The target was the Mos1 transposase HTH domain-containing protein of Caenorhabditis briggsae.

Target sequence: MQKSHLKWRILLKTDDKAILSVLLYQFLHGKSAYSSFKEFNKVVKDNFISRDDFKFWFNRFSSGKLDEEDDNLSISDMKKMLSDDKHRLKACIFFEYLKEIDKILIPEFCHEEVFVAYKRMSQVVVIRY

Starting minibinder sequence: LNISELSPKKRKIIKKLLSEIEELMEKNDDKSVPEIIKLLKKLRGVREEVERRVIRERRERRQ

Folding the sequences together gives this model.
Amino acid sequence: MQKSHLKWRILLKTDDKAILSVLLYQFLHGKSAYSSFKEFNKVVKDNFISRDDFKFWFNRFSSGKLDEEDDNLSISDMKKMLSDDKHRLKACIFFEYLKEIDKILIPEFCHEEVFVAYKRMSQVVVIRY
Amino acid sequence: LNISELSPKKRKIIKKLLSEIEELMEKNDDKSVPEIIKLLKKLRGVREEVERRVIRERRERRQ
Repeated sequence: MQKSHLKWRILLKTDDKAILSVLLYQFLHGKSAYSSFKEFNKVVKDNFISRDDFKFWFNRFSSGKLDEEDDNLSISDMKKMLSDDKHRLKACIFFEYLKEIDKILIPEFCHEEVFVAYKRMSQVVVIRY
Repeated sequence: LNISELSPKKRKIIKKLLSEIEELMEKNDDKSVPEIIKLLKKLRGVREEVERRVIRERRERRQ
């Protein structure tokens, strides 16, 4: 049995459209670039997108720019683009799911025995490390 | 949230929600998106309820 949530963390590290969609999602929720940087990197378990990259993208979103340099999108336009494109919407859903699973399954008390016991209730076979 | 602090009933509910969400996400079907959102909201609600109860119980035991 494999931990399927790992594949979605990999998606959020390798799919540029998915990544940008999550950054836009955080911006539209009123998060600061720094708060978004901390939250995103914690979810993907990697610091491959820098704090300066988040600042760069948030400045672009503030200027109404998403895909093109001549974009002049309103906040309403950006919300609609996010909700109308299932690929973008799924990226945001995966991000929210990963945040929830991190709060439930992997606190700082996460031990192999505790995680294994939870997985066994769902008939997940223990993977020895 | 420490999994050992979950009641058997809450553990079963969370396990079922996680399984249902992961099954739908594995399908990667556009038609599943509204149901995934619904289940995620329910999962978040259950988690928040458990956290509030755990925090309250810890405060009460300290006295």

All structures and outcomes described here were predicted by computation, and none was measured experimentally.

The first mutant of the binder had valine in place of Ile14, which rested on target Ile104, and lysine in place of Arg44, which formed salt bridges with target Glu96 and Glu100. Predicted binding was reduced, and the starting sequence remained the working design. The binder shifted, with Val14 only grazing its partner and Lys44 touching target Glu100 but forming neither bridge. Either shorter side chain may have lacked the necessary reach.

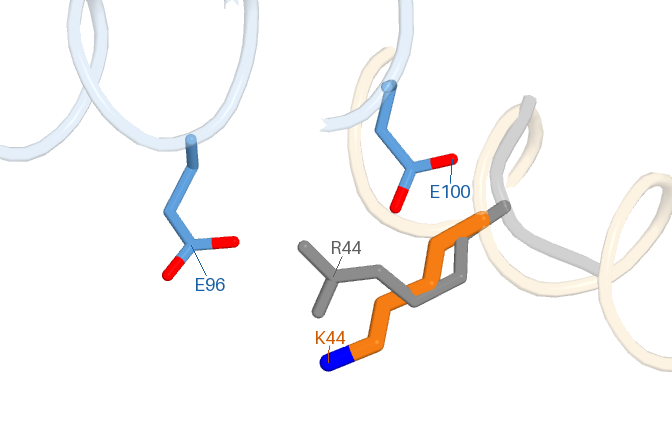
Lysine in place of Arg44 beside target Glu96 and Glu100, with the old side chain gray, the new one orange and target residues blue. Each close-up shows one of several predicted models, with close polar atoms joined by dashes; the text goes by what most predictions agree on, which may be fewer bonds.

The second mutant carried valine in place of Glu22, which hydrogen-bonded to target Ser4 and Tyr97, and asparagine in place of Leu40, which packed against that tyrosine. It was a far poorer predicted binder. Val22 lay against target Met1 and Trp8 without the hydrogen bonds, and Asn40 scarcely reached target Ile93 and Tyr97. Loosening both helices' hold on the tyrosine probably contributed.

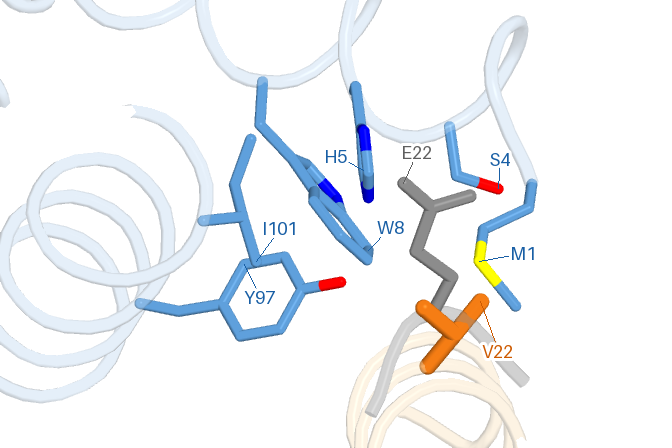
Valine in place of Glu22, near target Met1, Ser4, Trp8 and Tyr97.

Next came lysine in place of Arg11, arginine in place of Lys15, isoleucine in place of Glu20 and leucine in place of Ile37. Only Ile37 had a steady partner, target Ile93. The mutant underperformed the working design in silico. Leu37 kept that contact and Arg15 gained a salt bridge with target Glu108, but binder Leu43 left target Ile104, a loss that may have outweighed the new pairing.

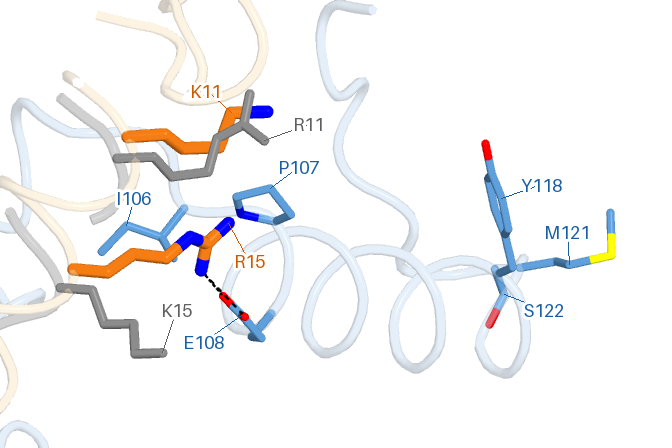
Arginine in place of Lys15 and lysine in place of Arg11, with target Ile106, Pro107 and Glu108.

The fourth mutant had lysine in place of Glu5, a loop residue without steady target contact, and leucine in place of Ile36, which brushed target Ile93. Predicted binding was improved, and this became the working design. Neither position changed its contacts, but binder Glu22 gained a hydrogen bond to target Trp8, while binder Val33 and Leu43 reached target Lys86 and Tyr97, respectively. Any benefit was probably indirect.

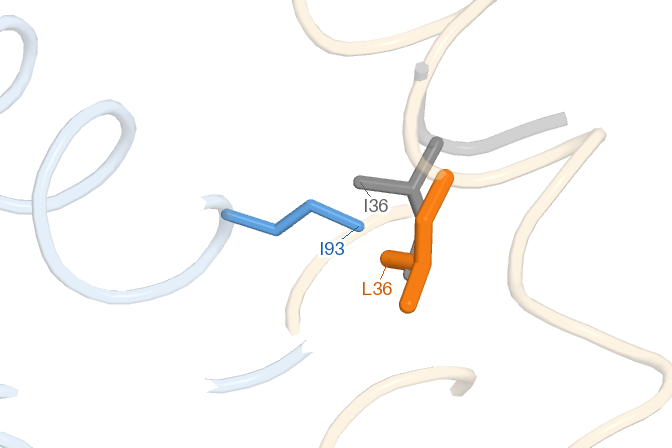
Leucine in place of Ile36, beside target Ile93.

The fifth mutant combined arginine in place of Lys10, valine in place of Ile21, isoleucine in place of Val33 and valine in place of Ile37. Lys10 had no steady partner; Ile21 touched target Tyr97, Val33 target Lys86, Leu89 and Lys90, and Ile37 target Ile93. It outperformed the working design in silico, and all four substitutions were carried forward. The new residues kept the same partners, while binder Leu18 exchanged target Tyr97 for Ile104 and the recent gains at binder Glu22 and Leu43 disappeared. Resizing branched side chains may have refined the fit, though no substitution could be credited alone.

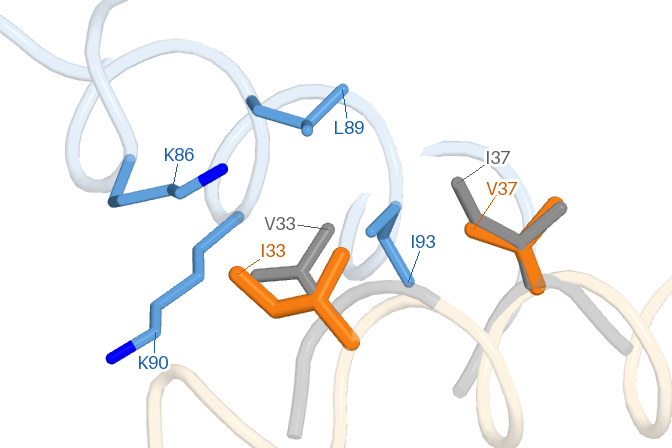
Isoleucine in place of Val33 and valine in place of Ile37, with target Lys86, Leu89, Lys90 and Ile93.

Leucine in place of Ile3, which grazed target Ile104, was then paired with glycine in place of Glu22, which packed against and hydrogen-bonded to target Tyr97. Predicted binding was greatly reduced. In a shifted pose, Leu3 had no steady partner and Gly22 merely skimmed target Ser4. Glycine removed the side chain that held the tyrosine, and its flexibility may also have weakened the first helix.

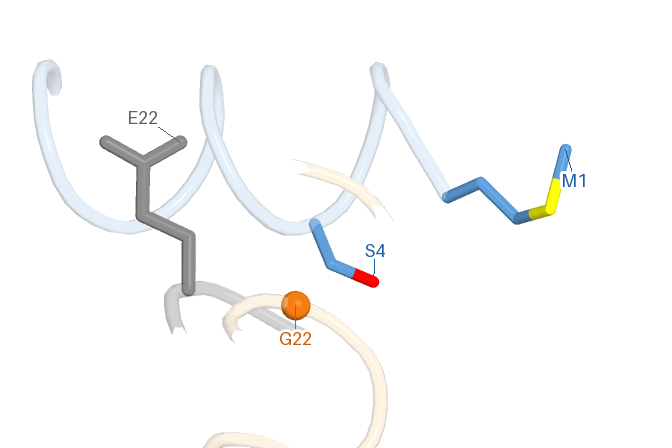
Glycine in place of Glu22 near target Met1 and Ser4, with the earlier binder overlaid on the mutant's pose.

The seventh mutant had methionine in place of Leu18, histidine in place of Met25, and arginine in place of both Glu26 and Asp30. Leu18 had touched target Ile101 and Ile104, Met25 had lain among target Trp8, Phe94 and Tyr97, and the two acids had paired with target Lys7 and Lys90. It underperformed badly in silico and could not be placed reliably on the target. Arginines facing lysines, and a more polar residue in the aromatic cluster, were plausible causes.

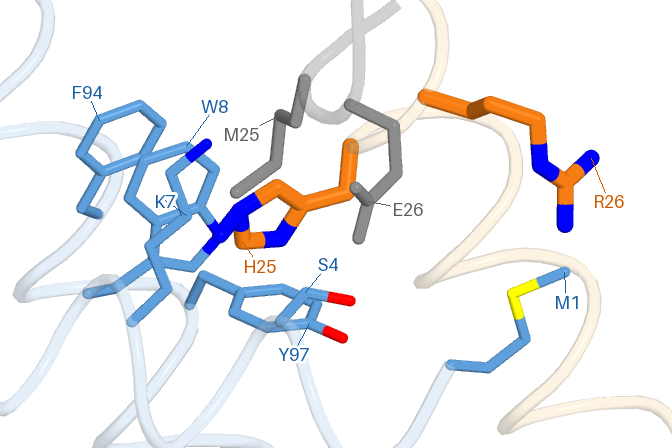
Histidine in place of Met25 and arginine in place of Glu26, with target Lys7, Trp8, Phe94 and Tyr97.

Lysine in place of Asn2, which lacked a steady partner, accompanied methionine in place of Leu43, which rested on target Ile104. The result was a much poorer predicted binder. Met43 lay against target Tyr97, Glu100 and Ile101, and the binder shifted, losing the backbone hydrogen bond between its Leu1 and target Lys103. The longer side chain may have drawn the helices out of register.

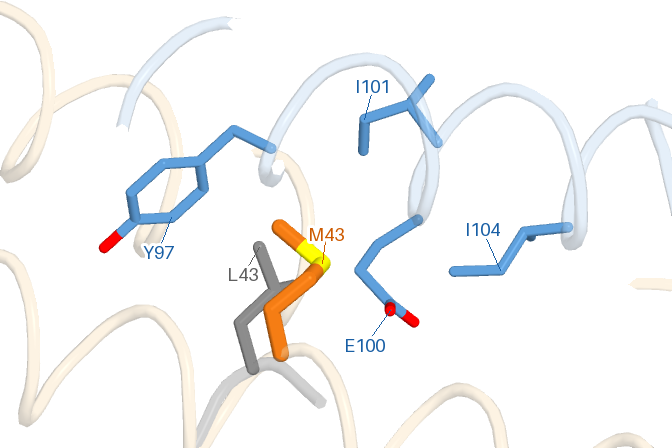
Methionine in place of Leu43 near target Tyr97, Glu100, Ile101 and Ile104, with the earlier binder overlaid.

The ninth mutant carried methionine in place of Ile3, which lightly touched target Ile104, and phenylalanine in place of Glu26, which paired with target Lys7 and leaned on target Trp8. Predicted binding was sharply reduced. Met3 found no steady partner, Phe26 only brushed the tryptophan, and the displaced binder lost its hydrogen bonds to target Tyr97 and Lys103. The aromatic ring apparently offered little to replace the salt bridge.

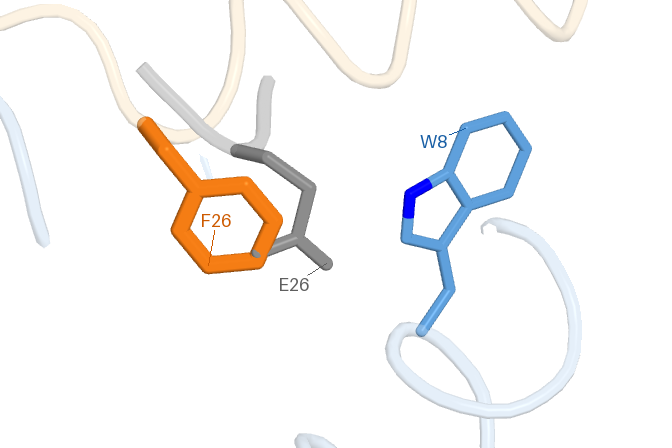
Phenylalanine in place of Glu26 beside target Trp8, with the earlier binder overlaid.

The tenth mutant had methionine in place of Leu40, which packed against target Glu96 and Tyr97, and phenylalanine in place of Leu43, which contacted target Ile104. It underperformed in silico by a wide margin. Met40 kept its partners and added a backbone hydrogen bond with the tyrosine, but Phe43 settled on target Tyr97 and Ile101, and the binder adopted a different pose. The original arrangement perhaps had no room for the longer side chains.

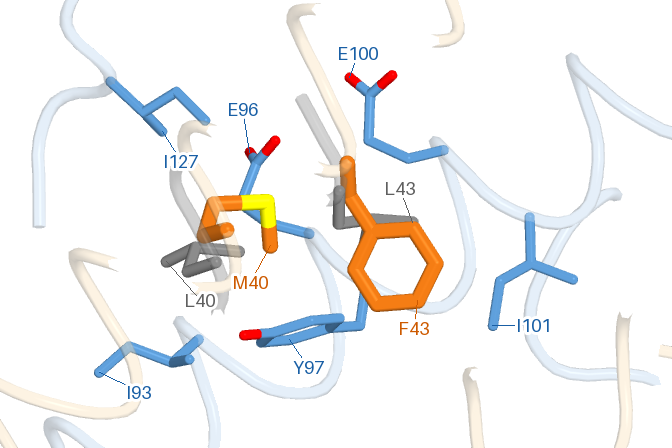
Methionine in place of Leu40 and phenylalanine in place of Leu43 near target Glu96, Tyr97 and Ile101, with the earlier binder overlaid.

Another mutant combined lysine in place of Asn2, phenylalanine in place of Leu40, glutamate in place of Arg44 and methionine in place of Arg47. Asn2 had no steady partner, Leu40 touched target Glu96 and Tyr97, and both arginines paired with target Glu100, Arg44 also reaching target Glu96. Predicted binding was severely reduced, and no dependable complex emerged. Removing both positive charges and setting an acid opposite the target's glutamates probably turned attraction into repulsion.

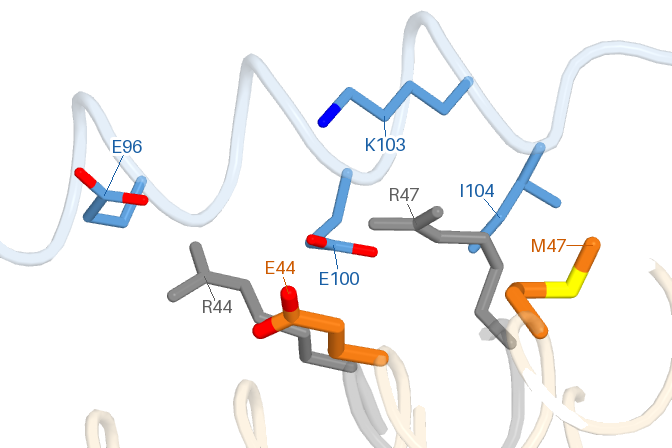
Methionine in place of Arg47 and glutamate in place of Arg44, overlaid on the earlier pose beside target Glu96, Glu100, Lys103 and Ile104.

Aspartate in place of Asn28, a loop residue hydrogen-bonded to target Lys90, came with tyrosine in place of Leu40, the neighbor of target Glu96 and Tyr97. This was a far poorer predicted binder. Asp28 formed a salt bridge with target Lys86, and Tyr40 hydrogen-bonded to target Glu96, but the binder moved and its Ile14 and Leu18 left target Ile104. Accommodating the new contacts seemingly cost more than they returned.

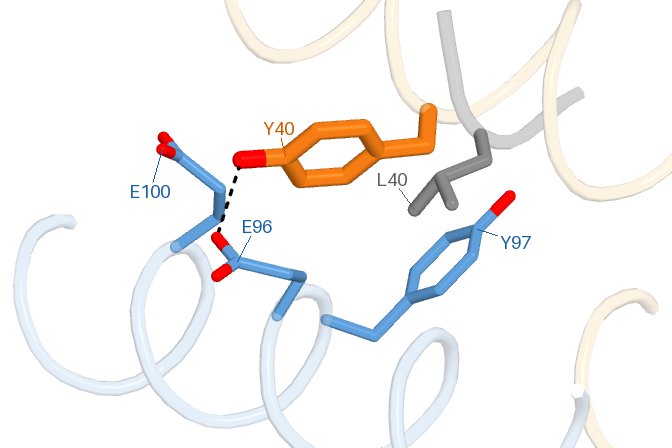
Tyrosine in place of Leu40 near target Glu96, Tyr97 and Glu100, with the earlier binder overlaid.

The thirteenth mutant had leucine in place of Ile3, lysine in place of Glu22, isoleucine in place of Val46 and lysine in place of Arg47. Ile3 had grazed target Ile104, Glu22 had hydrogen-bonded to target Tyr97, Val46 had lacked a steady partner, and Arg47 had paired with target Glu100. It greatly underperformed in silico, and its placement was uncertain. Lysine's side chain cannot accept a hydrogen bond as glutamate's does, which made position 22 a likely contributor, possibly alongside the lost arginine.

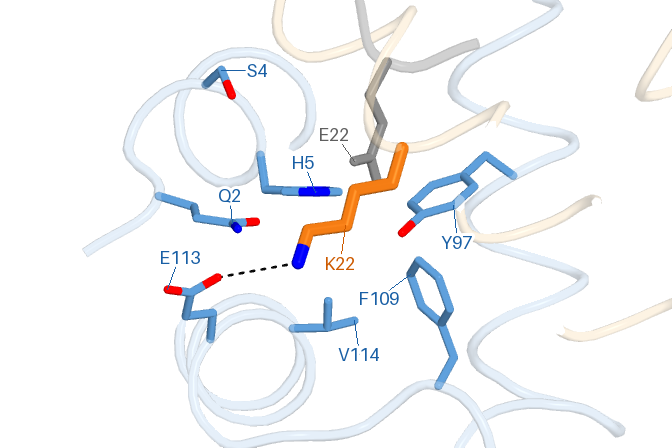
Lysine in place of Glu22, with target Ser4, His5 and Tyr97.

Isoleucine in place of Leu18, tyrosine in place of Leu40, lysine in place of Arg47 and isoleucine in place of Glu51 followed. Leu18 had contacted target Ile101 and Ile104, Leu40 target Glu96 and Tyr97, Arg47 target Glu100, Lys103 and Ile104, and Glu51, faintly, target Lys103. Predicted binding was much reduced. Without a trustworthy pose, contacts could not explain the loss, although Tyr40 and Lys47 had each appeared in another poor mutant.

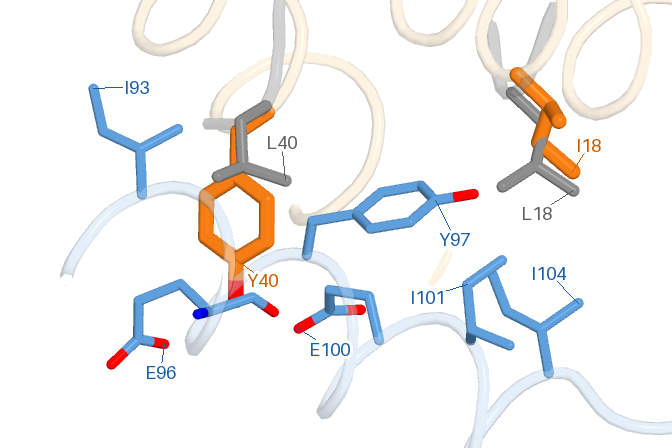
Tyrosine in place of Leu40 and isoleucine in place of Leu18, overlaid on the earlier pose with target Glu96, Tyr97, Ile101 and Ile104.

The fifteenth mutant carried valine in place of Leu1, methionine in place of Leu40, valine in place of Arg47 and aspartate in place of Glu51. Leu1 had shared a backbone hydrogen bond with target Lys103, which Glu51 brushed; Leu40 had touched target Glu96 and Tyr97, and Arg47 had paired with target Glu100. It proved a much poorer predicted binder. Val1 and Met40 preserved those contacts, while Asp51 had no steady partner. Val47 still lay against target Lys103 and Ile104 but could form no salt bridge, suggesting that packing alone was insufficient there.

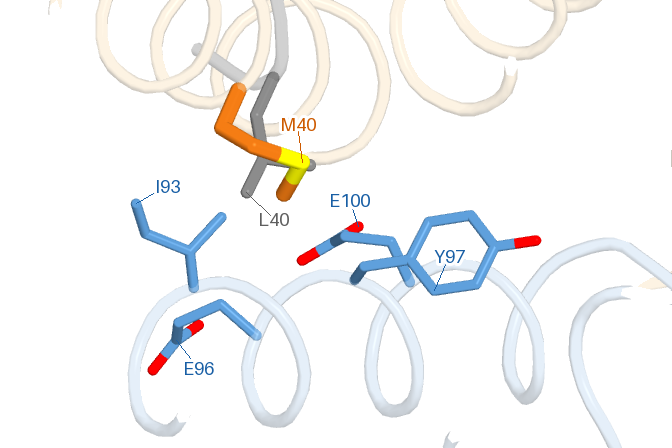
Methionine in place of Leu40, with target Ile93, Glu96, Tyr97 and Glu100.

Proline in place of Ile33, which sat against target Lys86, Leu89 and Lys90, was combined with alanine in place of Leu39, which had no lasting target contact. The mutant underperformed heavily in silico and yielded no well-defined binding position. Proline lacks the backbone amide hydrogen and may have distorted the early part of the second helix while removing the isoleucine's packing.

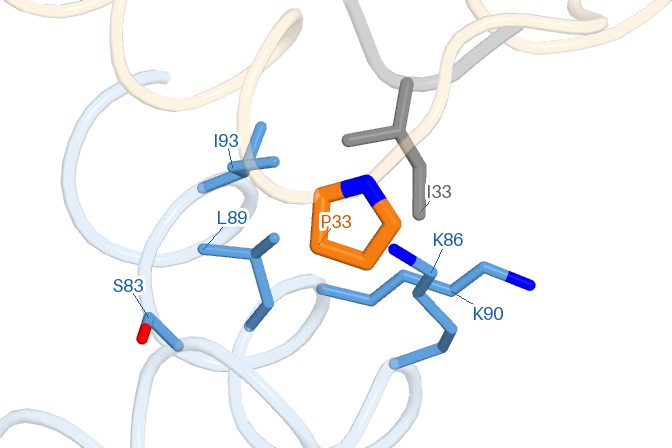
Proline in place of Ile33, overlaid on the earlier pose near target Lys86, Leu89 and Lys90.

The seventeenth mutant had glutamate in place of Leu18, which touched target Ile101 and Ile104, and alanine in place of Ile33, which touched target Lys86, Leu89 and Lys90. Predicted binding was strongly reduced. The binder shifted, Glu18 hydrogen-bonded to target His5, and Ala33 retained only target Leu89. A charge suited the isoleucines poorly and alanine offered little surface, so hydrophobic packing probably suffered at both sites.

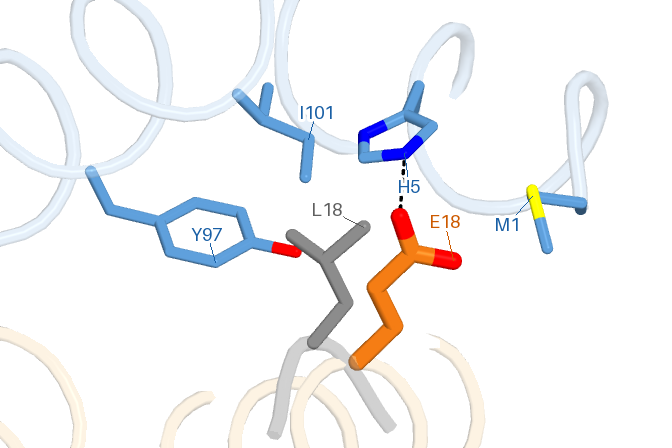
Glutamate in place of Leu18 near target His5, Tyr97 and Ile101, with the earlier binder overlaid.

Methionine in place of Asp30, alanine in place of Val37, proline in place of Arg44 and leucine in place of Glu51 were introduced together. Asp30 had paired with target Lys90 and Arg44 with target Glu96 and Glu100, while Val37 had rested on target Ile93 and Glu51 had skimmed target Lys103. The mutant was a far poorer predicted binder, with no reliable pose. Lost charge pairs and a proline within the second helix were both likely liabilities.

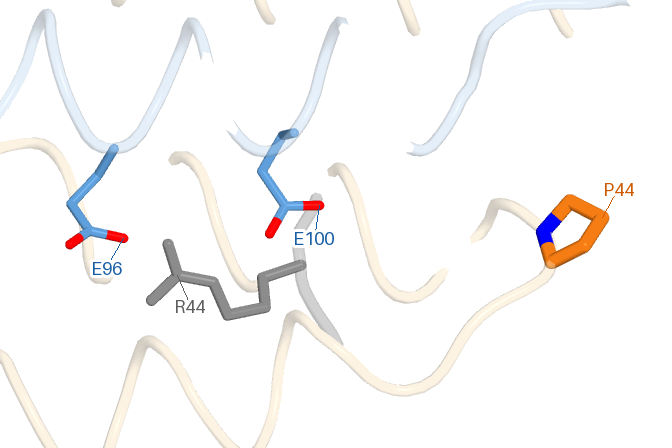
Proline in place of Arg44, overlaid on the earlier pose beside target Glu96 and Glu100.

The nineteenth mutant had alanine in place of Leu39 and isoleucine in place of Val54, two residues of the second helix without steady target contacts. Predicted binding was improved, and both substitutions were kept. Neither new residue engaged the target, and binder Leu18 lost target Ile104, so the contacts did not explain the gain. The result did suggest that proline had been the main problem when it earlier accompanied Ala39.

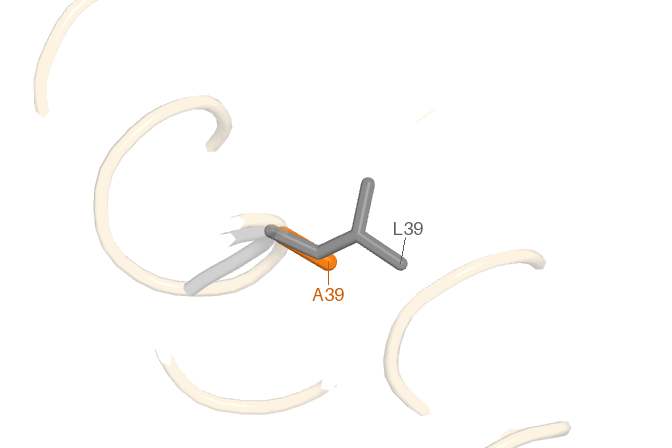
Alanine in place of Leu39, with no target residue near enough to be drawn.

This mutant was the best design overall and a far better predicted binder than the start, with a confidently modelled interface. It had accumulated Lys5, Arg10, Val21, Ile33, Leu36, Val37, Ala39 and Ile54.

Final sequence: LNISKLSPKRRKIIKKLLSEVEELMEKNDDKSIPELVKALKKLRGVREEVERRIIRERRERRQ

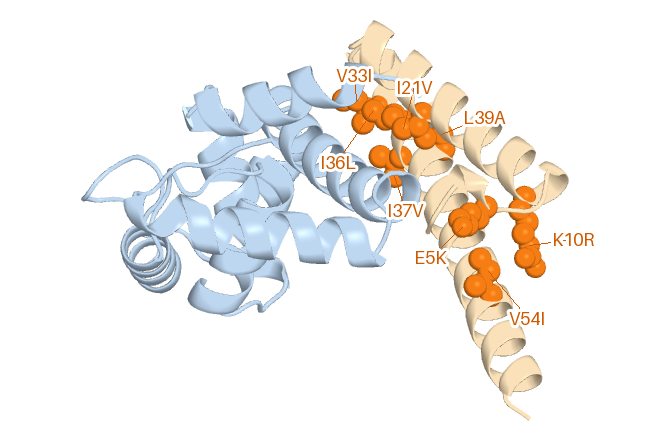
The final complex, with the target pale blue, the binder pale orange and side chains differing from the start as orange spheres.

The predictions favored a binder that covered the target's helical face with moderately sized nonpolar side chains. At the center, binder Met25 met target Trp8, Phe94 and Tyr97, with binder Val21 and Leu40 also against the tyrosine. At one end, binder Ile33 covered target Lys86, Leu89 and Lys90, and binder Leu36 and Val37 covered target Ile93. At the other, binder Ile14 and Leu43 lay on target Ile104, and binder Leu18 on target Ile101. Around this core, the favored binder offered complementary polar groups: Glu22 for target Tyr97, Glu26 for target Lys7, Asn28 and Asp30 for target Lys90, and Arg44 and Arg47 for the acidic patch of target Glu96 and Glu100.

The predictions disfavored removing or reversing those charges, exchanging the two arginines for lysine, placing proline in the second helix, and putting polar residues in the core. Every mutant that replaced binder Leu40 or Leu43 fared much worse, even when longer or aromatic side chains added contacts. Because substitutions always came in groups, these preferences remained inferences, but the predicted gains all came from mutants that kept the key polar residues and combined modest aliphatic exchanges with changes away from the interface.